Nanobody variants against a cupin type-2 domain-containing protein

The target was a cupin type-2 domain-containing protein: MAETRDQGPKPFVVDIEKETLDNETFRTALWTGEQFQVTVMSIPVGGDVGHEVHTKEDQFLRLESGRGRVEMGPSKDEVTFTEEVSADWAVIVPKGTWHNIINIGDEPMKLYSIYAPPHHAHGTVHQTQADDVD

The starting nanobody, numbered sequentially along its chain, was: QLQLQESGPGLVKPSETLSLTCTVSGGSGSSPSGYWSWIRQPPGKGLEWIGHIFGDGNTVYNPSLKNRVTISVDTSKNQFSLKLSSVTAADTAVYYCARLLSMRKLGGSRGQGTLVTVSS

Modelled complex:
């Protein structure tokens, strides 16, 4: 029987690189617990994670493949931090920080993200960015 | 308030190069978030993203158009431009320039659009 991919809150061991590289969805929750949530993401060429701010969560993201442009700032219309990132780079977003990561490469950008505390519902799957509704 | 206006020829012959300019006016004194984009809408179809350019001149293009598209910026004139080479009737569309914060909303802050017809 098919079940949700989200294995939380049970103990869980995963090849996170493989899960991240193999993921074809915009976002899939892999593990949702009480203190944090792990998701995997695939961002199409010229796409982005989303220009957002999280008022309750710190967020860790790590690229497994592709090239990204990170933008961060204190308000919606103000960028004070930019960086280009690639495989094995981490992006750490404190709560209250406006941020985005744009895929500037020639292939899908594959990454995983940890929200602390959890941000999306248990078992969330967004096939495309348009499915990511608040 | 940020304003964007497209300009360029409305008629282009097949095999020639479509060339458009977006003039940007307004805006704040802070470095704005986001990126500058060209988008088009062929008759009876949805919006199609063409490419982005960032303030530092870096670009990323829609893979289906990559071989035919160039986007450039002229910061002295507050303009960025689109060149699409080797056009065919399939390139007939309303072309928009835009300032985007995310691809989630392709129709966000954009110009009024300009119809470009490819016809002999």
């Amino acid at each position: 029987m098919a079940e949700t991919r989200d294995q939380g809150p049970k103990p869980f061991v995963v090849d996170i690189e493989k899960e991240t590289l193999d993921n074809e969805t915009f976002r899939t929750a892999l593990w949702t617990g009480e203190q944090f949530q792990v998701t995997v993401m695939s961002i199409p060429v010229g796409g982005d994670v989303g220009h957002e701010v999280h008022t309750k969560e710190d967020q860790f993201l790590r690229l497994e493949s592709g090239r990204g442009r990170v933008e961060m700032g204190p308000s919606k219309d103000e960028v004070t931090f930019t960086e280009e990132v690639s495989a094995d780079w981490a992006v750490i977003v404190p709560k209250g920080t406006w941020h985005n990561i744009i895929n500037i490469g020639d292939e899908p950008m594959k990454l995983y993200s940890i929200y602390a505390p959890p941000h999306h519902a248990h078992g969330t799957v967004h096939q495309t960015q348009a499915d990511d509704v608040d | 308030q940020l304003q964007l206006q497209e300009s360029g020829p409305g008629l282009v012959k097949p095999s020639e190069t479509l060339s458009l300019t977006c003039t940007v006016s307004g805006g704040s004194g802070s470095s704005p978030s986001g990126y500058w984009s060209w988008i088009r809408q062929p008759p009876g179809k949805g919006l199609e993203w063409i490419g982005h350019i960032f303030g530092d001149g870096n670009t990323v293009y829609n893979p289906s158009l990559k071989n035919r598209v160039t986007i450039s910026v002229d910061t002295s004139k507050n303009q960025f431009s689109l060149k699409l080479s080797s056009v065919t009737a399939a390139d007939t569309a309303v072309y928009y320039c835009a300032r985007l914060l995310s691809m989630r909303k392709l129709g966000g802050s954009r110009g009024q659009g300009t119809l470009v017809t490819v016809s002999s």

All structures, and all gains, losses and neutral effects, were computed rather than measured.

1. Swapping Y to R at binder position 35, in CDR1, made predicted affinity fall sharply. Y35 had rested against target I102, whereas the arginine variant could not be placed reliably on the target. A flexible, charged side chain was probably a poor substitute for an aromatic ring on this hydrophobic surface. The starting design remained the current lead.

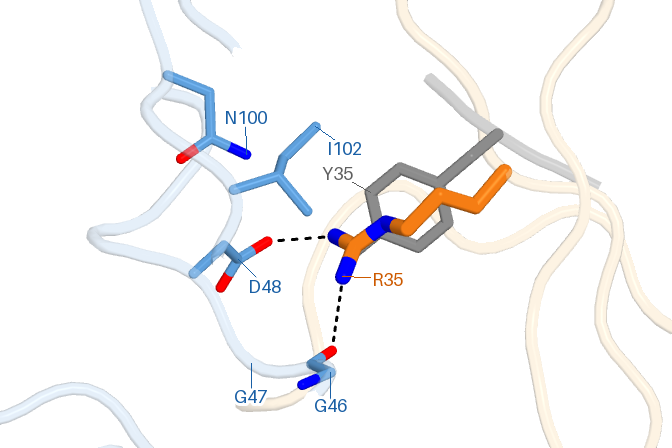
Y to R at position 35, with the old side chain in gray, the new one in orange and target G46, G47, D48, N100 and I102 in blue. In every panel, a dashed line is a polar contact in that particular model; only those that persist from model to model count as bonds in the text.

2. N to L at position 58, in CDR2, was predicted to be strongly beneficial, and this variant became the current lead. A hydrogen bond to target E84 gave way to packing against target I104, and binder R104 gained contact with target D132. Leucine plausibly extended the hydrophobic cluster that binder F54 and V60 formed around I104.

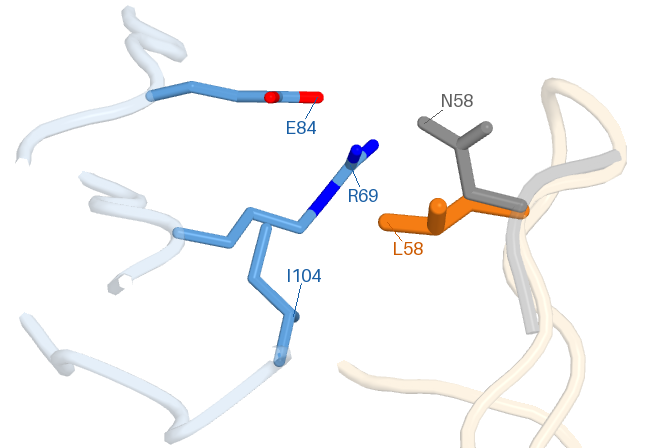
N to L at position 58, with target R69, E84 and I104.

3. With K to D at position 105, in CDR3, predicted affinity rose, and the swap was kept. Neither residue contacted the target consistently. Binder S33 gained packing against target D77, while binder R104 lost its contacts with target D132 and V133. These shifts did not readily explain the gain.

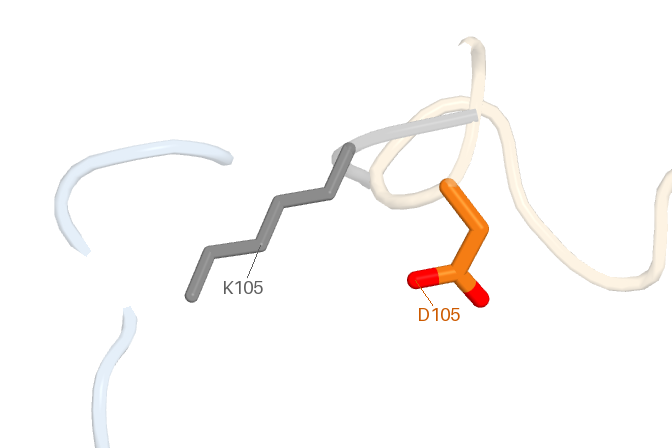
K to D at position 105, with no target residue near enough to show.

4. F to E at position 54, combined with L to S at position 101, was predicted to be strongly deleterious. F54 had covered target R69, I102 and I104, and L101 had lain against target H51 and K76, its backbone hydrogen-bonded to target N100. No dependable binding mode emerged. Loss of nonpolar surface was a likely cause, although the two effects could not be separated.

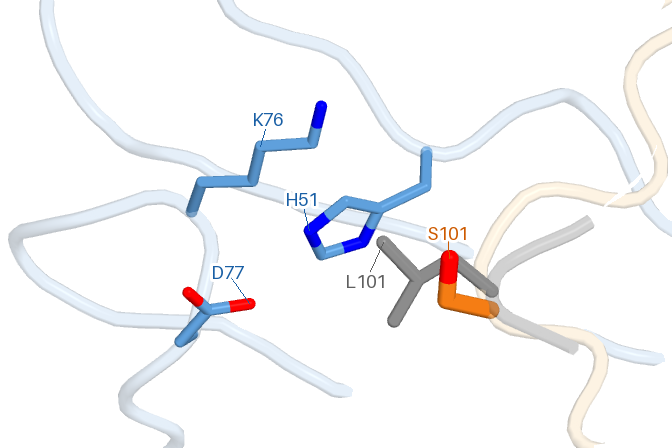
L to S at position 101, overlaid on the earlier design's pose, with target H51, K76 and D77.

5. S to L at position 33, in CDR1, left predicted affinity about level and was not retained. Leucine kept the contact with target D77 and reached target V79, but gave up serine's hydrogen bond to the backbone of target K76. The added packing may have offset the lost bond.

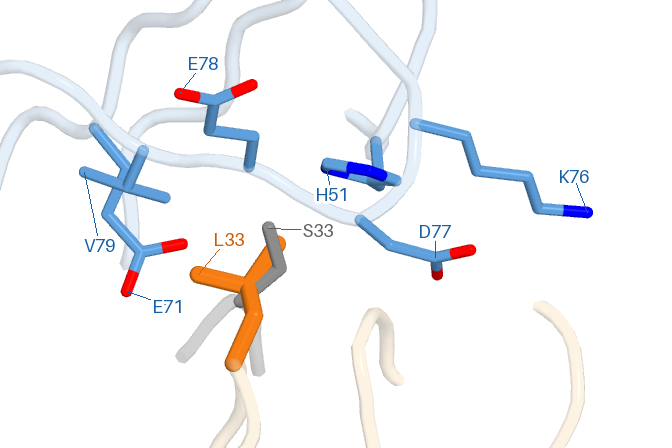
S to L at position 33, with target residues including K76, D77 and V79.

6. G to A at position 108, in CDR3, was predicted to be neutral. Neither residue engaged the target steadily. A salt bridge appeared between binder R99 and target D77 without evident benefit, and the current lead kept its glycine.

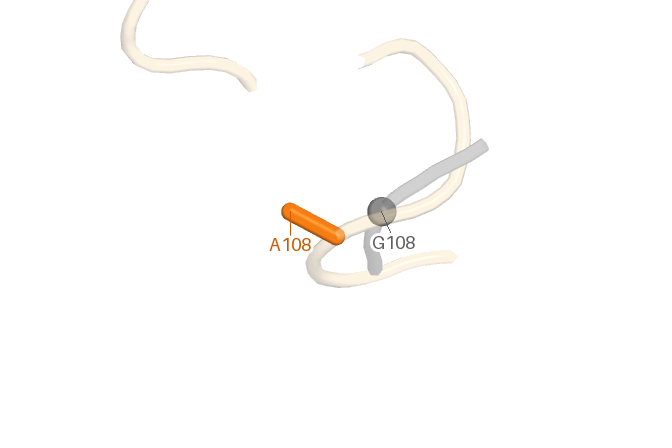
G to A at position 108, with no target residue within drawing range.

7. Pairing G to I at position 29 with S to Q at position 33 raised predicted affinity, and both CDR1 swaps joined the current lead. Position 29 had no stable target contact before or after. Q33 preserved the hydrogen bond to the target K76 backbone and the packing on D77 while also reaching V79. Elsewhere, binder L101 lost contact with target K76, and binder S102 lost its bond to target Q129. Glutamine's combination of length and polarity may have helped, but neither swap was tested alone.

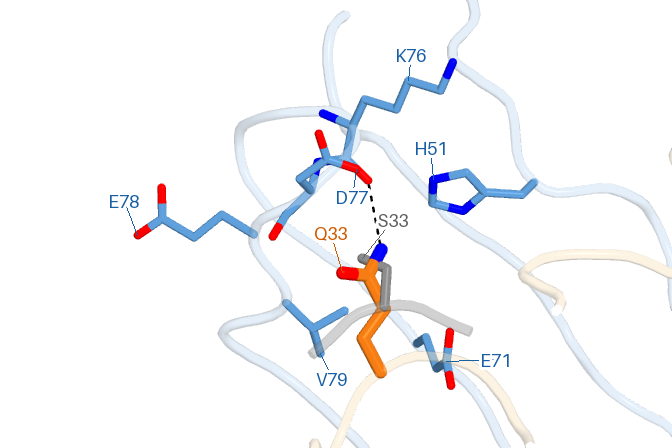
S to Q at position 33, with target residues including K76, D77 and V79.

8. After D to E at position 56, in CDR2, predicted affinity fell. The salt bridge to target R69 persisted, but the longer side chain brought its negative charge near target E84, and the backbone of binder G34 lost its hydrogen bond to target E71. Aspartate's shorter reach seemed better suited to an arginine with an acidic neighbor.

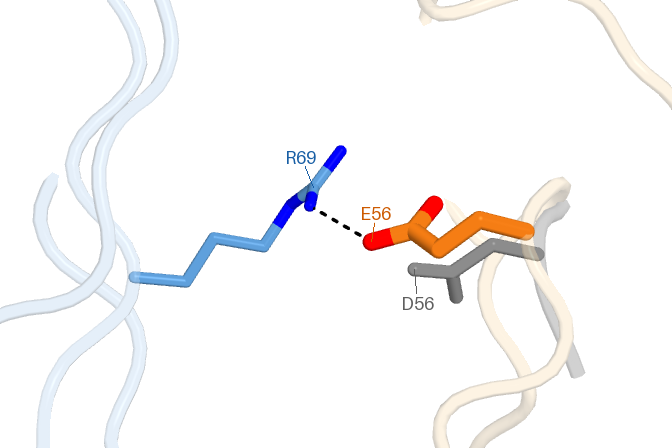
D to E at position 56, with target R69.

9. Q to L at position 33 had a neutral predicted effect, so glutamine stayed. Leucine still touched target D77 and V79 but could not bond to the K76 backbone. Binder P32 gained packing against target V79, and binder S102 recovered its bond to target Q129. As in variant 5, the K76 bond appeared dispensable, which cautioned against crediting glutamine alone for variant 7.

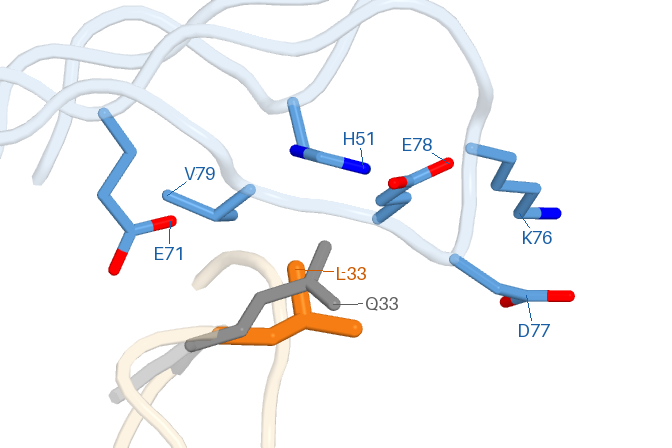
Q to L at position 33, with target residues including K76, D77 and V79.

10. M to T at position 103, in CDR3, was predicted to be deleterious. The backbone hydrogen bond to target D48 survived, and threonine added bonds to target D48 and Q129, so the contacts alone did not account for the decline. The new bonds may not have repaid the cost of stripping water from polar groups.

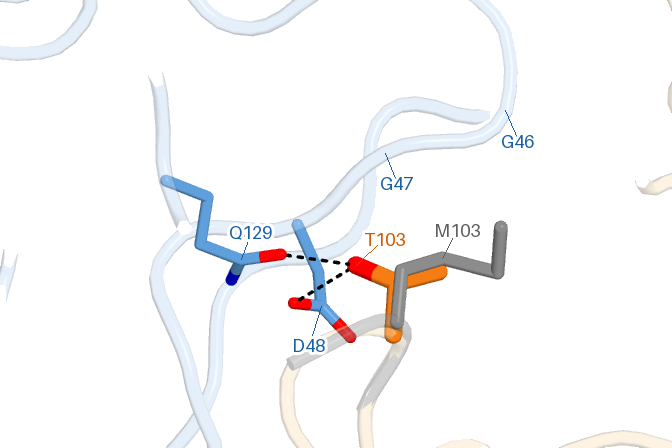
M to T at position 103, with target G46, G47, D48 and Q129.

11. H to G at position 52, in CDR2, lowered predicted affinity. Histidine had sat against target G46 and hydrogen-bonded to its backbone, whereas glycine made no lasting contact. Binder L101 also lost its packing against target H51. New hydrogen bonds from binder Q33, Y35 and S102 apparently could not replace a side chain fitted to this target loop.

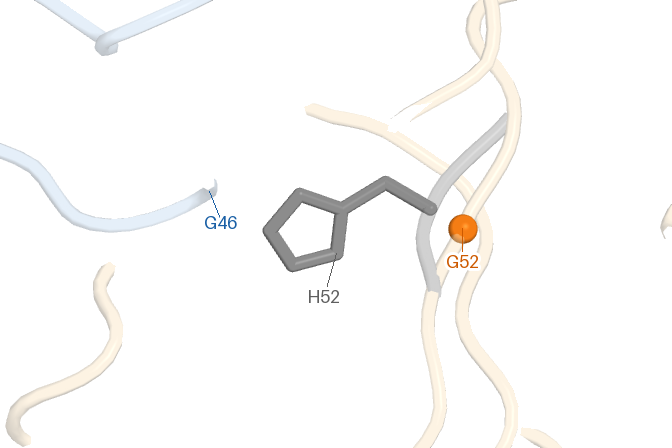
H to G at position 52, with target G46.

12. When P to I at position 32 accompanied F to V at position 54, predicted affinity fell steeply. P32 had only grazed target E71 and T82, while F54 had spanned target R69, I102 and I104. The variant yielded no reliable complex. Valine may have been too small to replace the ring, though the proline swap could also have contributed.

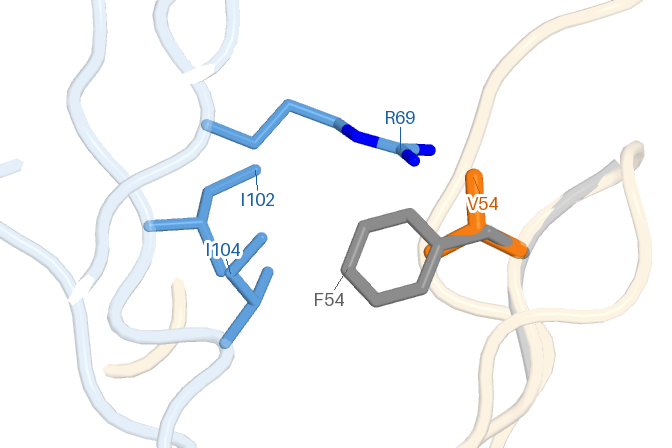
F to V at position 54, overlaid on the earlier design's pose, with target R69, I102 and I104.

13. D to K at position 56 and L to N at position 101 were together predicted to be highly deleterious, and the binder's placement became uncertain. Lysine put a positive charge where aspartate had paired with target R69, and asparagine replaced a nonpolar side chain that had leaned on target H51. Charge repulsion, lost packing or both could have been responsible.

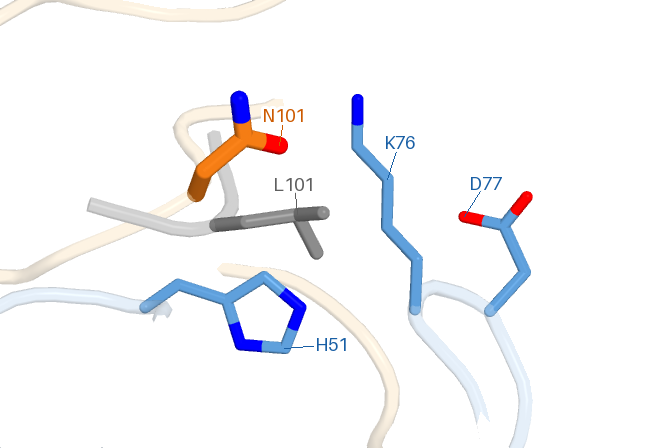
L to N at position 101, overlaid on the earlier design's pose, with target H51, K76 and D77.

14. D to N at position 56, with L to T at position 58, produced a large fall in predicted affinity. Uncharged N56 lost the salt bridge and only brushed target R69 and E84. T58 still met target I104, though with a smaller, more polar side chain, and the bond from binder G34 to target E71 disappeared. Either swap, or both, could have driven the loss.

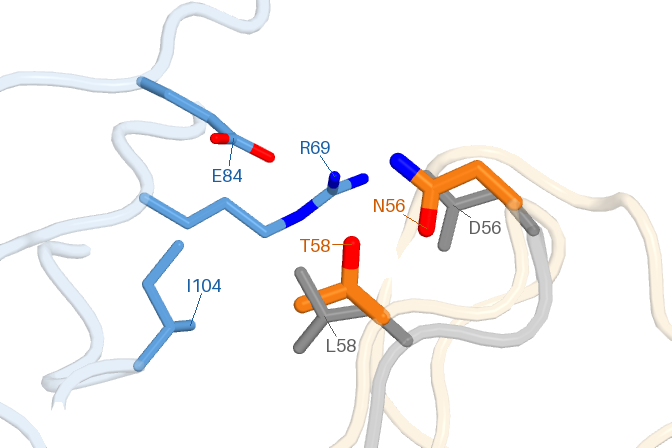
D to N at position 56 and L to T at position 58, with target R69, E84 and I104.

15. P to T at position 32, in CDR1, was predicted to be deleterious. Proline's marginal contacts with target E71 and T82 vanished, as did the backbone bond from binder G34 to E71. The rigid proline ring may have mattered chiefly by holding the loop in shape.

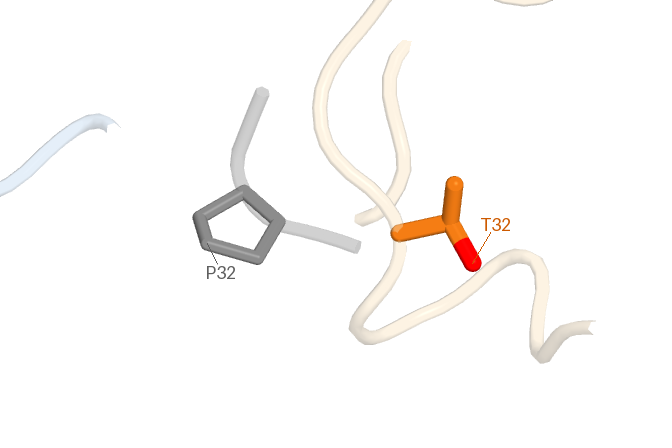
P to T at position 32, with the old binder overlaid on the new pose and no target residue near enough to show.

Variant 7 was the best design overall, with a confidently modelled interface and predicted affinity far above that of the start. It carried G to I at position 29, S to Q at position 33, N to L at position 58 and K to D at position 105.

Its sequence was: QLQLQESGPGLVKPSETLSLTCTVSGGSISSPQGYWSWIRQPPGKGLEWIGHIFGDGLTVYNPSLKNRVTISVDTSKNQFSLKLSSVTAADTAVYYCARLLSMRDLGGSRGQGTLVTVSS

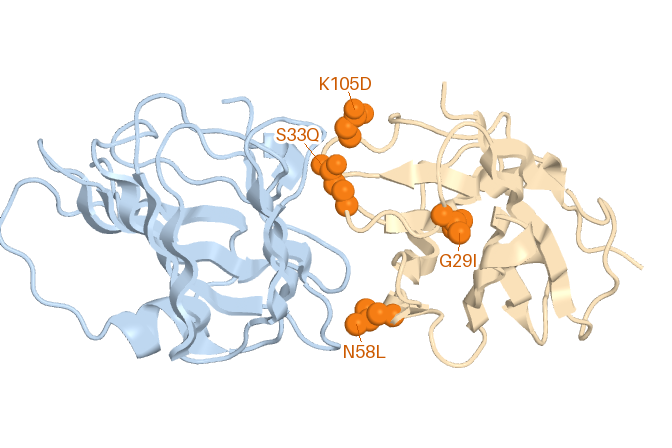
The final complex, with the target in pale blue, the binder in pale orange and side chains differing from the start as orange spheres.

Overall, the predictions favored hydrophobic cover over target I102 and I104, supplied by aromatic residues at binder positions 35 and 54 and leucine at 58. Around this patch they favored a short acidic side chain at 56 facing target R69, histidine at 52 against target G46, and proline at 32. Leucine at 101, beside target H51, also appeared useful, although positions 54 and 101 were changed only in double swaps. Binder W49, V60, P63, S102 and R104 made further contacts but were never varied.

Position 33 tolerated both polar and nonpolar side chains, and I29 and D105 were retained without a clear structural explanation. The predictions argued against shrinking or charging the aromatic residues, lengthening the acid at 56 or removing its charge, and dropping the side chain at 52. They also disfavored threonine at 103, where extra hydrogen bonds came with lower predicted affinity.